Edits to a minibinder against a Fusarium SGNH hydrolase-type esterase

The target was an SGNH hydrolase-type esterase domain-containing protein from Fusarium.

Target sequence: MKLLGLVSLASTLHTIAAAPSLDKHSQKFDFSKINKIVSFGDSWTDTRFNTSGAQPSVSNPFGNTGKTSSNGKMWPMYLTTQYNQSSVLLYNMAVGGAVTDVNIVKTGPSDVVTQVNRFDAYLQQQQPSFFPPKRTLYTVFIGINDIYRTINDADQDETVIKIMERLSELTTDLHGHGARQFLFISTPPQSLFPNNVPKPIAPTLKAASENWNKQLQKLLKQLDRKLPHSTFFLFDIVPLITAVTENPTQFPETAVYKSTGFCADYKSGTIAPDFKSENCEYNALEYMYIDGAHPTQGFHQILAKKIAEQLAAGQTITRP

Starting binder and first lead: MADNFLKLSDEELAAQFKWLMDTEGYEDADDLFGPNGPFSALSAEDKAKLKARFQAFLEKRRKQ

The two are predicted to dock like this:
Amino acid sequence: MKLLGLVSLASTLHTIAAAPSLDKHSQKFDFSKINKIVSFGDSWTDTRFNTSGAQPSVSNPFGNTGKTSSNGKMWPMYLTTQYNQSSVLLYNMAVGGAVTDVNIVKTGPSDVVTQVNRFDAYLQQQQPSFFPPKRTLYTVFIGINDIYRTINDADQDETVIKIMERLSELTTDLHGHGARQFLFISTPPQSLFPNNVPKPIAPTLKAASENWNKQLQKLLKQLDRKLPHSTFFLFDIVPLITAVTENPTQFPETAVYKSTGFCADYKSGTIAPDFKSENCEYNALEYMYIDGAHPTQGFHQILAKKIAEQLAAGQTITRP
Amino acid sequence: MADNFLKLSDEELAAQFKWLMDTEGYEDADDLFGPNGPFSALSAEDKAKLKARFQAFLEKRRKQ
């Protein structure tokens, strides 16, 4: 049981069996109980949340935000407020351009290591149980920049293995701070990005993405065995982005797309969502991409919807 | 860590700043060096050095 003011009740009080008993009896993830999302990643997740600015709250679930790579909402925003099953707050640590670890991919400008360290510092400023294990979902969507920046390296496969070891360490660190509910998103095949479609490097990028996703699946199965009382989801983005690229009209959220490309006039964060440049065939919402590497909000919306469906169905790494 | 950018030549660094602006959407020093930007974890000294090189990059880019 439950003690504060430990000095007089002494050290025996830290020996108390307490709260762990509930975790022992609960083995199922329950999406309807998630009240907080903590996100790590890159420009496909980043909402420019500043931990020193306005905090997430019921009336402002995203907290402070800035420019996004979609020229609008990002998938964790949709997951937080449109496909949520309870009141959810988003604590988004993602930073555009990030790699996993700049000591492994040395050309990267920033990394998930720094994001986890920032989260740990933020957590230390909060009251105990601010991120309750059973009510907090931790998301990791990383790899695009790791692959891009290493694509010409002869030892890329070895580098990916080192990155997976680092992700294991970072996940274990989060677990040590109380994290129990994890969602990883696979890396999209960069061969589909408009910047890469016409280029000879596209098959190499496709193969690198496939290897990353194979290693990520292997990693998550290992973590599921190693980390007690934890739930691991792997959302495979590859079938989804492939399906939208082949036929955007098959989903209501992407049926607005009249092109699976982009218009060079559009620059995320500088235009109205439906802005129409006289030099572009369609308005910004009608392109699948805002630039050569970043989807517009229709794709982010269907991504969040499909993630929510998987979470609600309890389709974990061991029960797909 | 991110101090690897300080070791880049001016040409290499200009390519990285161009990528951060054109691909990742960072528009100014506040975006890049602010509390949750890509260079937020640098020391104050290293931020100042890299920021000065960013301002020089912007000036050169504006003239072109």

All structures and binding effects here were computed, not measured, and should be read as predictions.

Our calculations indicated that N4→R/D31→E strongly disfavored complex formation. Binder N4 had hydrogen-bonded to the backbone of target K106, whereas arginine only rested against that residue. Binder E31 kept the salt bridge to target R48 and also reached K67. The lost backbone bond may have outweighed this gain, but the edits were not tested separately. Neither was kept.

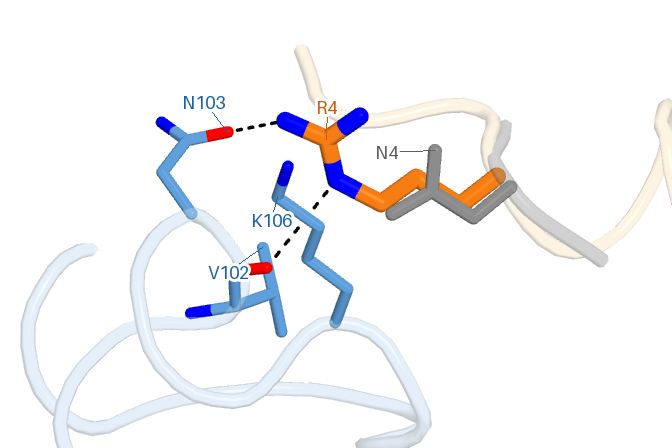
N4→R near target V102, N103 and K106, with the old side chain gray, the new one orange and target residues blue. Only one of the repeated predictions is pictured each time, with dashes for its possible hydrogen bonds; the discussion ignores those that don't recur across predictions.

The mutant A2→N was predicted to outperform the current lead and replaced it. Binder A2, in the N-terminal loop, had simply leaned on target P109. Asparagine lay against target V102 and hydrogen-bonded to the backbone of G108 and P109. The gain probably came from giving this exposed backbone a polar partner, which a methyl group could not supply.

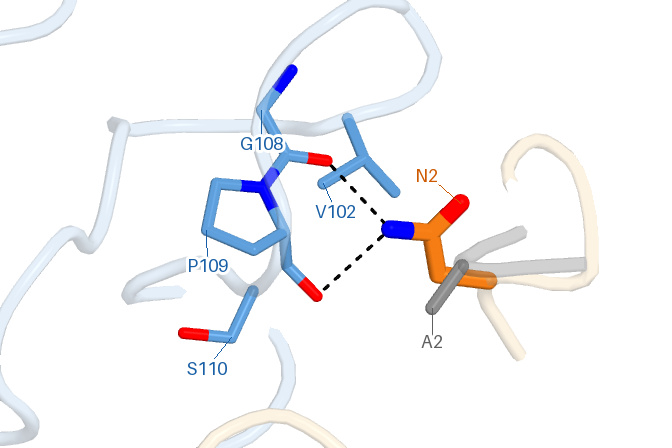
A2→N with target V102, G108, P109 and S110.

The modeled interface for T23→M/E24→Q was better than that of the current lead, and both edits were carried forward. In helix 1, binder position 23 exchanged a backbone hydrogen bond to target H294 for light contacts with N195, S268, D291, A293 and H294. Binder Q24 preserved glutamate's hydrogen bonds to target S43 and the G97 backbone. A neutral amide may have been cheaper to bury than a charge, although the credit could belong to either edit.

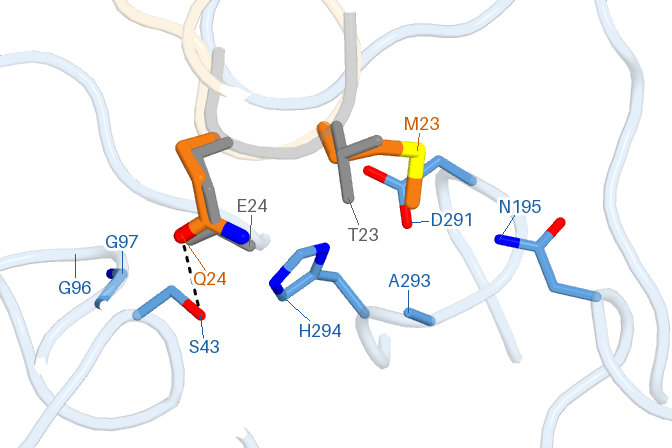
T23→M/E24→Q among target S43, G96, G97, N195, D291, A293 and H294.

The calculations showed W19→R/E27→Q weighing heavily against complex formation, and it was discarded. Binder W19 had lain against target G97 and R149, while binder E27 had touched target T270 and formed a salt bridge with K67. The mutant could not be placed reliably, so its contacts were unknown. Replacing a broad aromatic ring with a positive charge beside target R149 was one plausible cause.

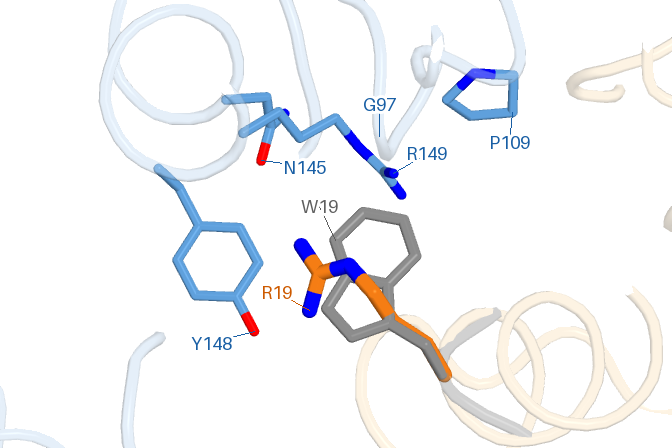
W19→R, overlaid on the earlier design's pose, with target G97, P109, N145, Y148 and R149.

Set against the current lead, P38→I/S40→A was predicted to fall far short and was dropped. Binder I38 extended proline's contact with target V95 to P109 and S110, but binder A40 lost serine's hydrogen bond to target R118. Nearby, binder P35 left target N50 and binder N36 gained a hydrogen bond to target N64. These shifts suggested that the loop had rearranged without its rigid proline and polar anchor.

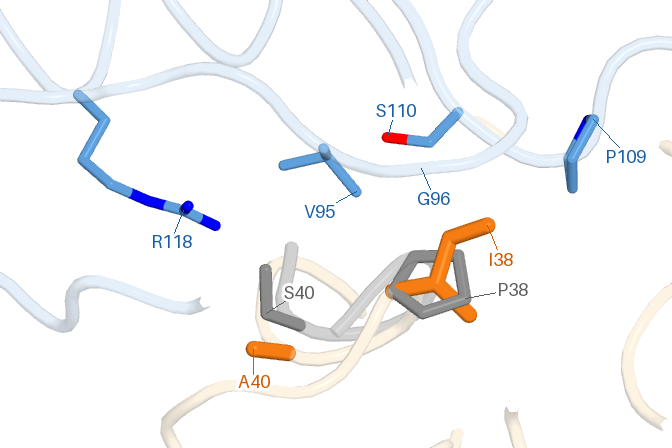
P38→I/S40→A beside target V95, G96, P109, S110 and R118.

The computed interface for L20→E/G25→S was far worse than that of the current lead, which stayed in place. Binder L20 had sat against target P109, and the backbone of binder G25 had hydrogen-bonded to target R48. No dependable binding arrangement emerged for the mutant. A charge at a nonpolar contact, a side chain where the loop had glycine, or both could have been responsible.

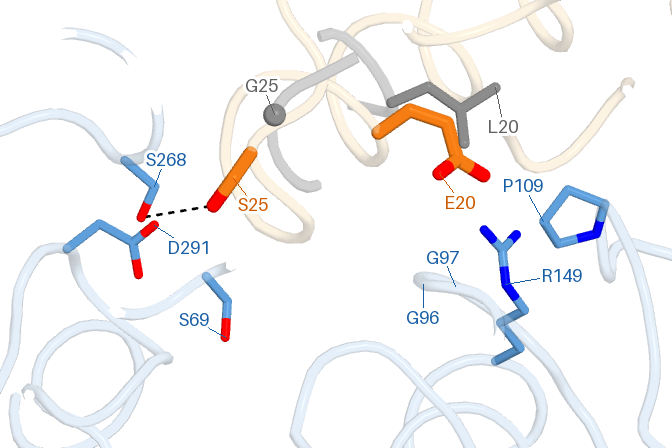
L20→E/G25→S with target S69, G96, G97, P109, R149, S268 and D291.

Our calculations indicated that F5→Y/Y26→Q made complex formation much less favorable, so it was set aside. Binder Y5 retained contact with target G108 and P109 and added hydrogen bonds to R149 and the T107 backbone. Binder Q26 hydrogen-bonded to target R48, but lost tyrosine's packing against R48 and G96 and its bond to the G96 backbone. Binder E27 also switched its salt bridge from target K67 to K267. Losing the ring at binder position 26 seemed the likelier cause, though it was not isolated.

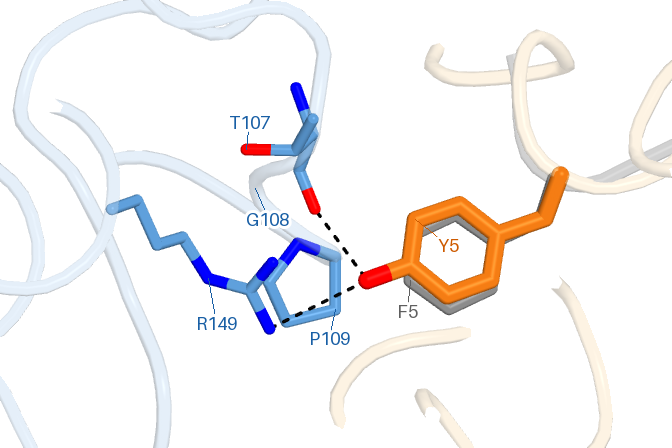
F5→Y beside target T107, G108, P109 and R149.

The mutant S40→Q roughly matched the current lead in predicted binding and was not adopted. Like serine, binder Q40 hydrogen-bonded to target R118, and its longer side chain also lay along the arginine. A polar partner for that residue appeared sufficient, with no evident return on the extra contact.

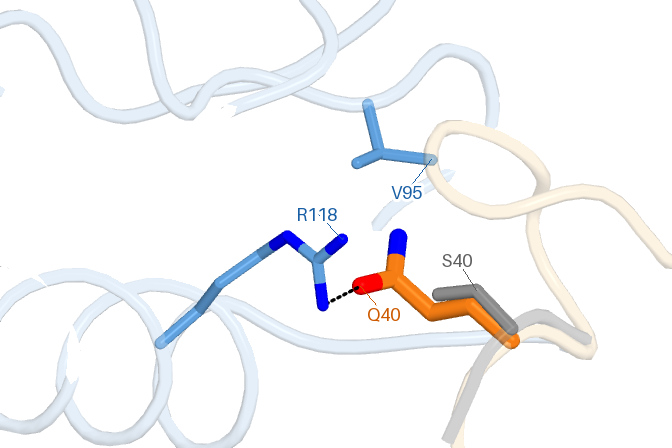
S40→Q near target V95 and R118.

For W19→Q/E27→Y, the modeled interface was much poorer than that of the current lead, and neither edit was retained. Binder Q19 only grazed target R149, where tryptophan had covered both G97 and R149. Binder Y27 gave up the salt bridge to target K67, stayed against T270 and hydrogen-bonded to the S268 backbone. The result again suggested a need for the large ring of binder W19, although both of its replacements came with an edit at position 27.

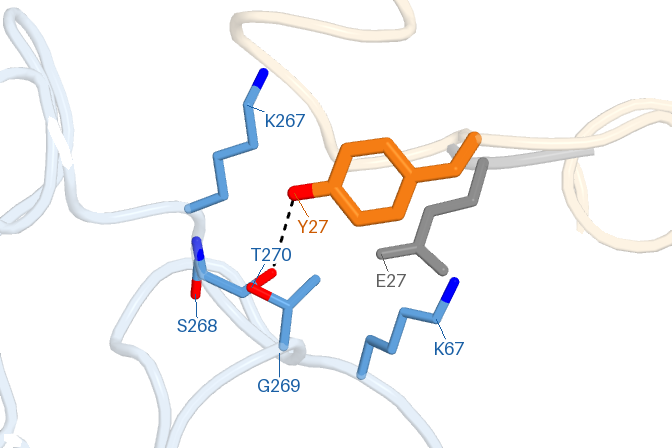
E27→Y with target K67, K267, S268, G269 and T270.

By our calculations, F5→L/E27→L was about neutral toward complex formation, leaving the current lead unchanged. Binder L5 kept contact with target P109 but not G108, and binder L27 kept target T270 but lost K67. Neither the phenyl ring nor that salt bridge therefore looked essential, which strengthened the case that removing binder W19 had driven the earlier losses.

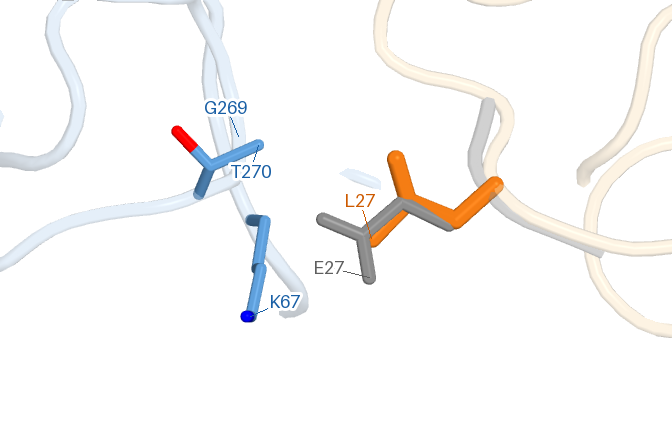
E27→L near target K67, G269 and T270.

The mutant G25→A/P35→H was predicted to underperform the current lead and was dropped. Binder A25 kept the backbone hydrogen bond to target R48, and binder H35 touched target N50 as proline had. Binder N36 lost its packing against target R48 but gained a bond to the F49 backbone. These small changes did not clearly explain the decline.

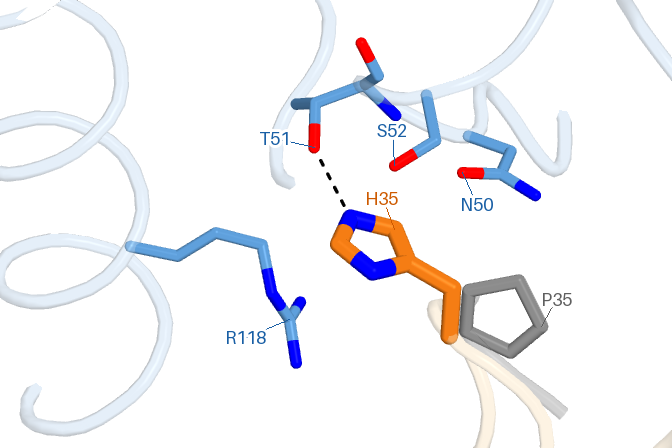
P35→H beside target N50, T51, S52 and R118.

The predicted interface for M23→E/N36→D was far worse than that of the current lead, and the pair was rejected. Binder E23, like methionine, only brushed target N195, D291 and H294, but it brought a negative charge near D291. Binder D36 remained against target R48 and N50 but lost the hydrogen bond to the R48 backbone, perhaps because aspartate lacks the amide's donor group. Charge repulsion or the missing bond could each have contributed.

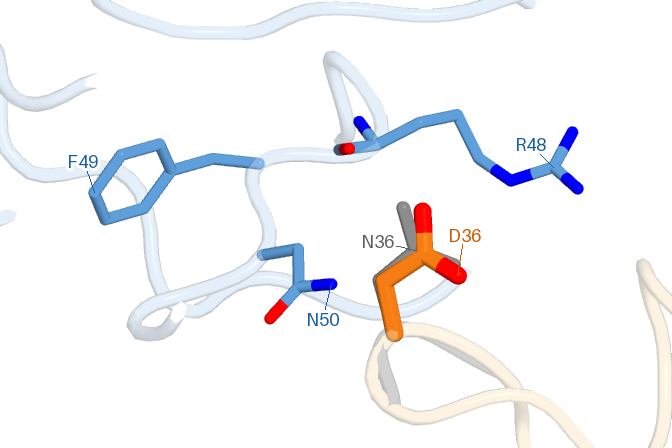
N36→D with target R48, F49 and N50.

Our calculations indicated that F5→Q/P35→N favored complex formation, and this mutant became the current lead. Binder P35 had only touched target N50. Asparagine kept that contact, hydrogen-bonded to target N50, T51 and S52, and engaged R118 through its own backbone. Binder Q5 traded packing against target G108 and P109 for a bond to the G108 backbone. Elsewhere, binder Q16 bonded to the target T107 backbone and binder W19 gained contact with target P109, while binder N2 lost its bonds to target G108 and P109. The polar network at binder N35 was a plausible source of the gain, but neither edit was tried alone.

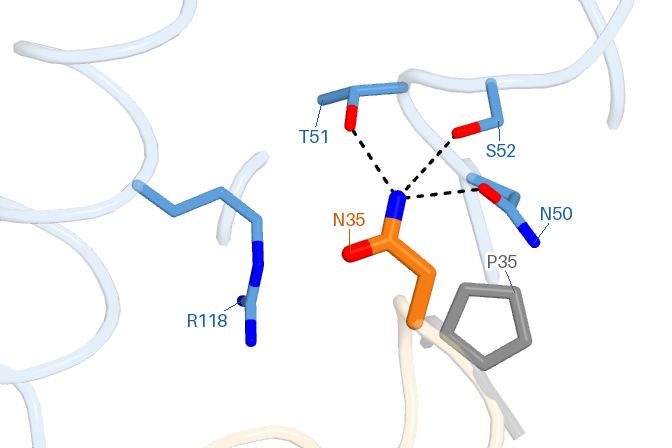
P35→N beside target N50, T51, S52 and R118.

In predicted binding, L20→E/N36→W trailed the current lead by a wide margin and was discarded. Binder L20 had contacted target P109, and binder N36 had nestled against target R48, F49 and N50 while bonding to the R48 backbone. The mutant's position on the target was too uncertain to assign contacts. Both mutants carrying L20→E behaved this way, casting suspicion on the glutamate, though the bulky tryptophan may also have fitted poorly.

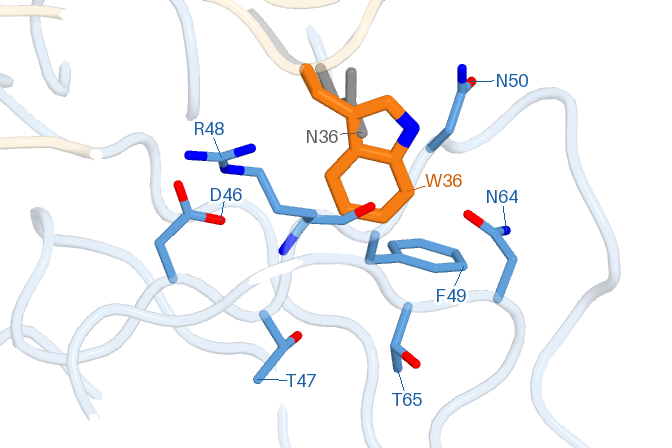
N36→W, overlaid on the earlier design's pose, with target D46, R48, F49, N50 and N64.

The computed interface for F39→I was worse than that of the current lead, so phenylalanine stayed. Binder F39 had only skimmed target P109, and isoleucine made no consistent target contact. Binder N2 regained a bond to the target P109 backbone, but binder D31 lost its salt bridge to target R48, and binder N35 lost its bonds to target T51 and R118. The ring probably acted indirectly, holding nearby binder residues in position.

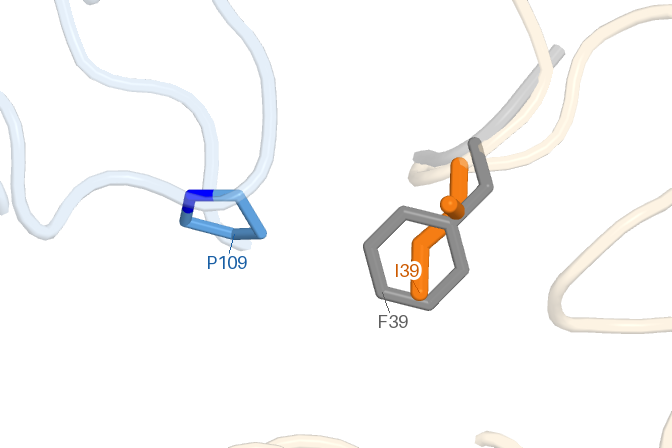
F39→I near target P109.

According to the calculations, M23→Q/E27→H disfavored complex formation, and it was not kept. Binder Q23 replaced methionine's light contacts with a backbone hydrogen bond to target H294. Binder H27 touched target K67 and T270 and bonded to the S268 backbone, while the K67 salt bridge passed to binder D31. Binder Q24 lost its backbone bond to target R48, and binder N35 lost its bonds to target N50 and T51. These indirect losses may have outweighed the local gains.

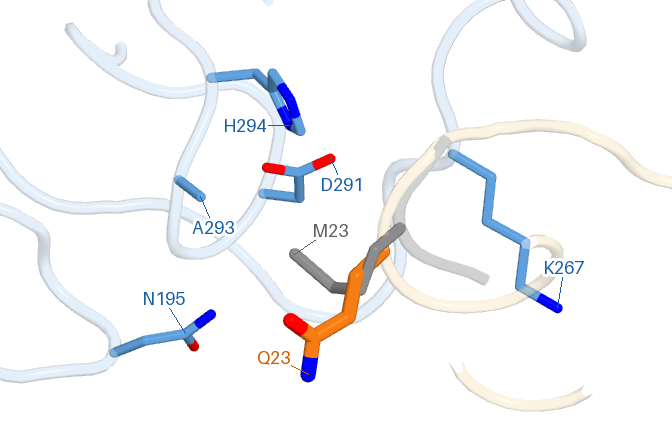
M23→Q among target N195, K267, D291, A293 and H294.

The mutant N35→L/P38→A was predicted to perform far below the current lead and was rejected. Binder L35 still touched target N50, but the hydrogen bonds to N50, T51, S52 and R118 were gone. Binder A38 made only glancing contacts around target V95, where proline had fitted closely. Binder A41 gained contact with target T114, and binder Q24 lost its backbone bond to target R48. Leucine's inability to satisfy this polar patch and a looser loop without proline were both reasonable explanations.

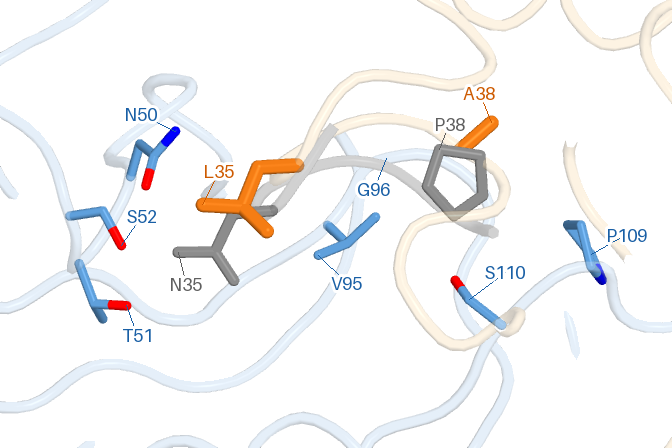
N35→L/P38→A with target N50, T51, S52, V95, G96, P109 and S110.

The best design overall carried A2→N/F5→Q/T23→M/E24→Q/P35→N. It was predicted to bind far better than the starting binder, and its interface was modeled with confidence.

Final sequence: MNDNQLKLSDEELAAQFKWLMDMQGYEDADDLFGNNGPFSALSAEDKAKLKARFQAFLEKRRKQ

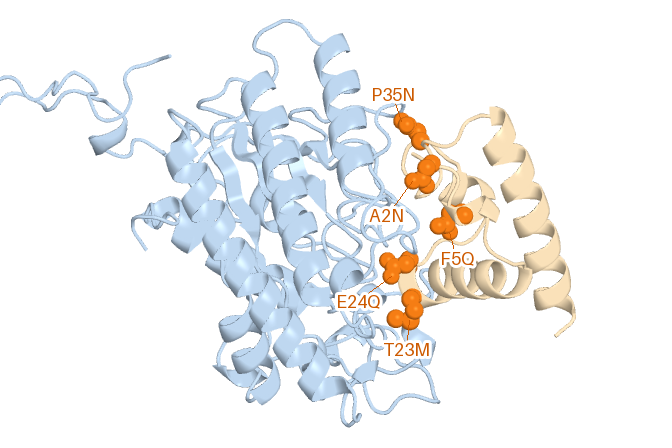
The final complex, with the target pale blue, the binder pale orange and side chains that differ from the start as orange spheres.

The predictions favored a binder that met the target's glycine and proline surfaces with aromatic and nonpolar side chains: binder W19 against target G97, P109 and R149, binder L20 against target P109, and binder Y26 against target R48 and G96. They also favored binder P38 against target V95, with binder F39 apparently supporting the loop. Around these contacts they preferred neutral hydrogen-bonding groups: amides at binder positions 2, 4 and 5 along target V102 to G108, binder Q24 at target S43 and G97, binder N35 and N36 along target R48 to S52, and serine or glutamine at binder position 40 for target R118. Binder D31 supplied a salt bridge to target R48 and binder M23 made only light contacts, while binder positions 5 and 27 tolerated some variety.

The predictions argued against acidic side chains at binder positions 20, 23 and 36, removal of the rings at 19, 26 and 39, replacement of binder G25 or P38, and leucine at 35. Most of these preferences were inferred from paired edits, since only binder positions 2, 39 and 40 were changed alone.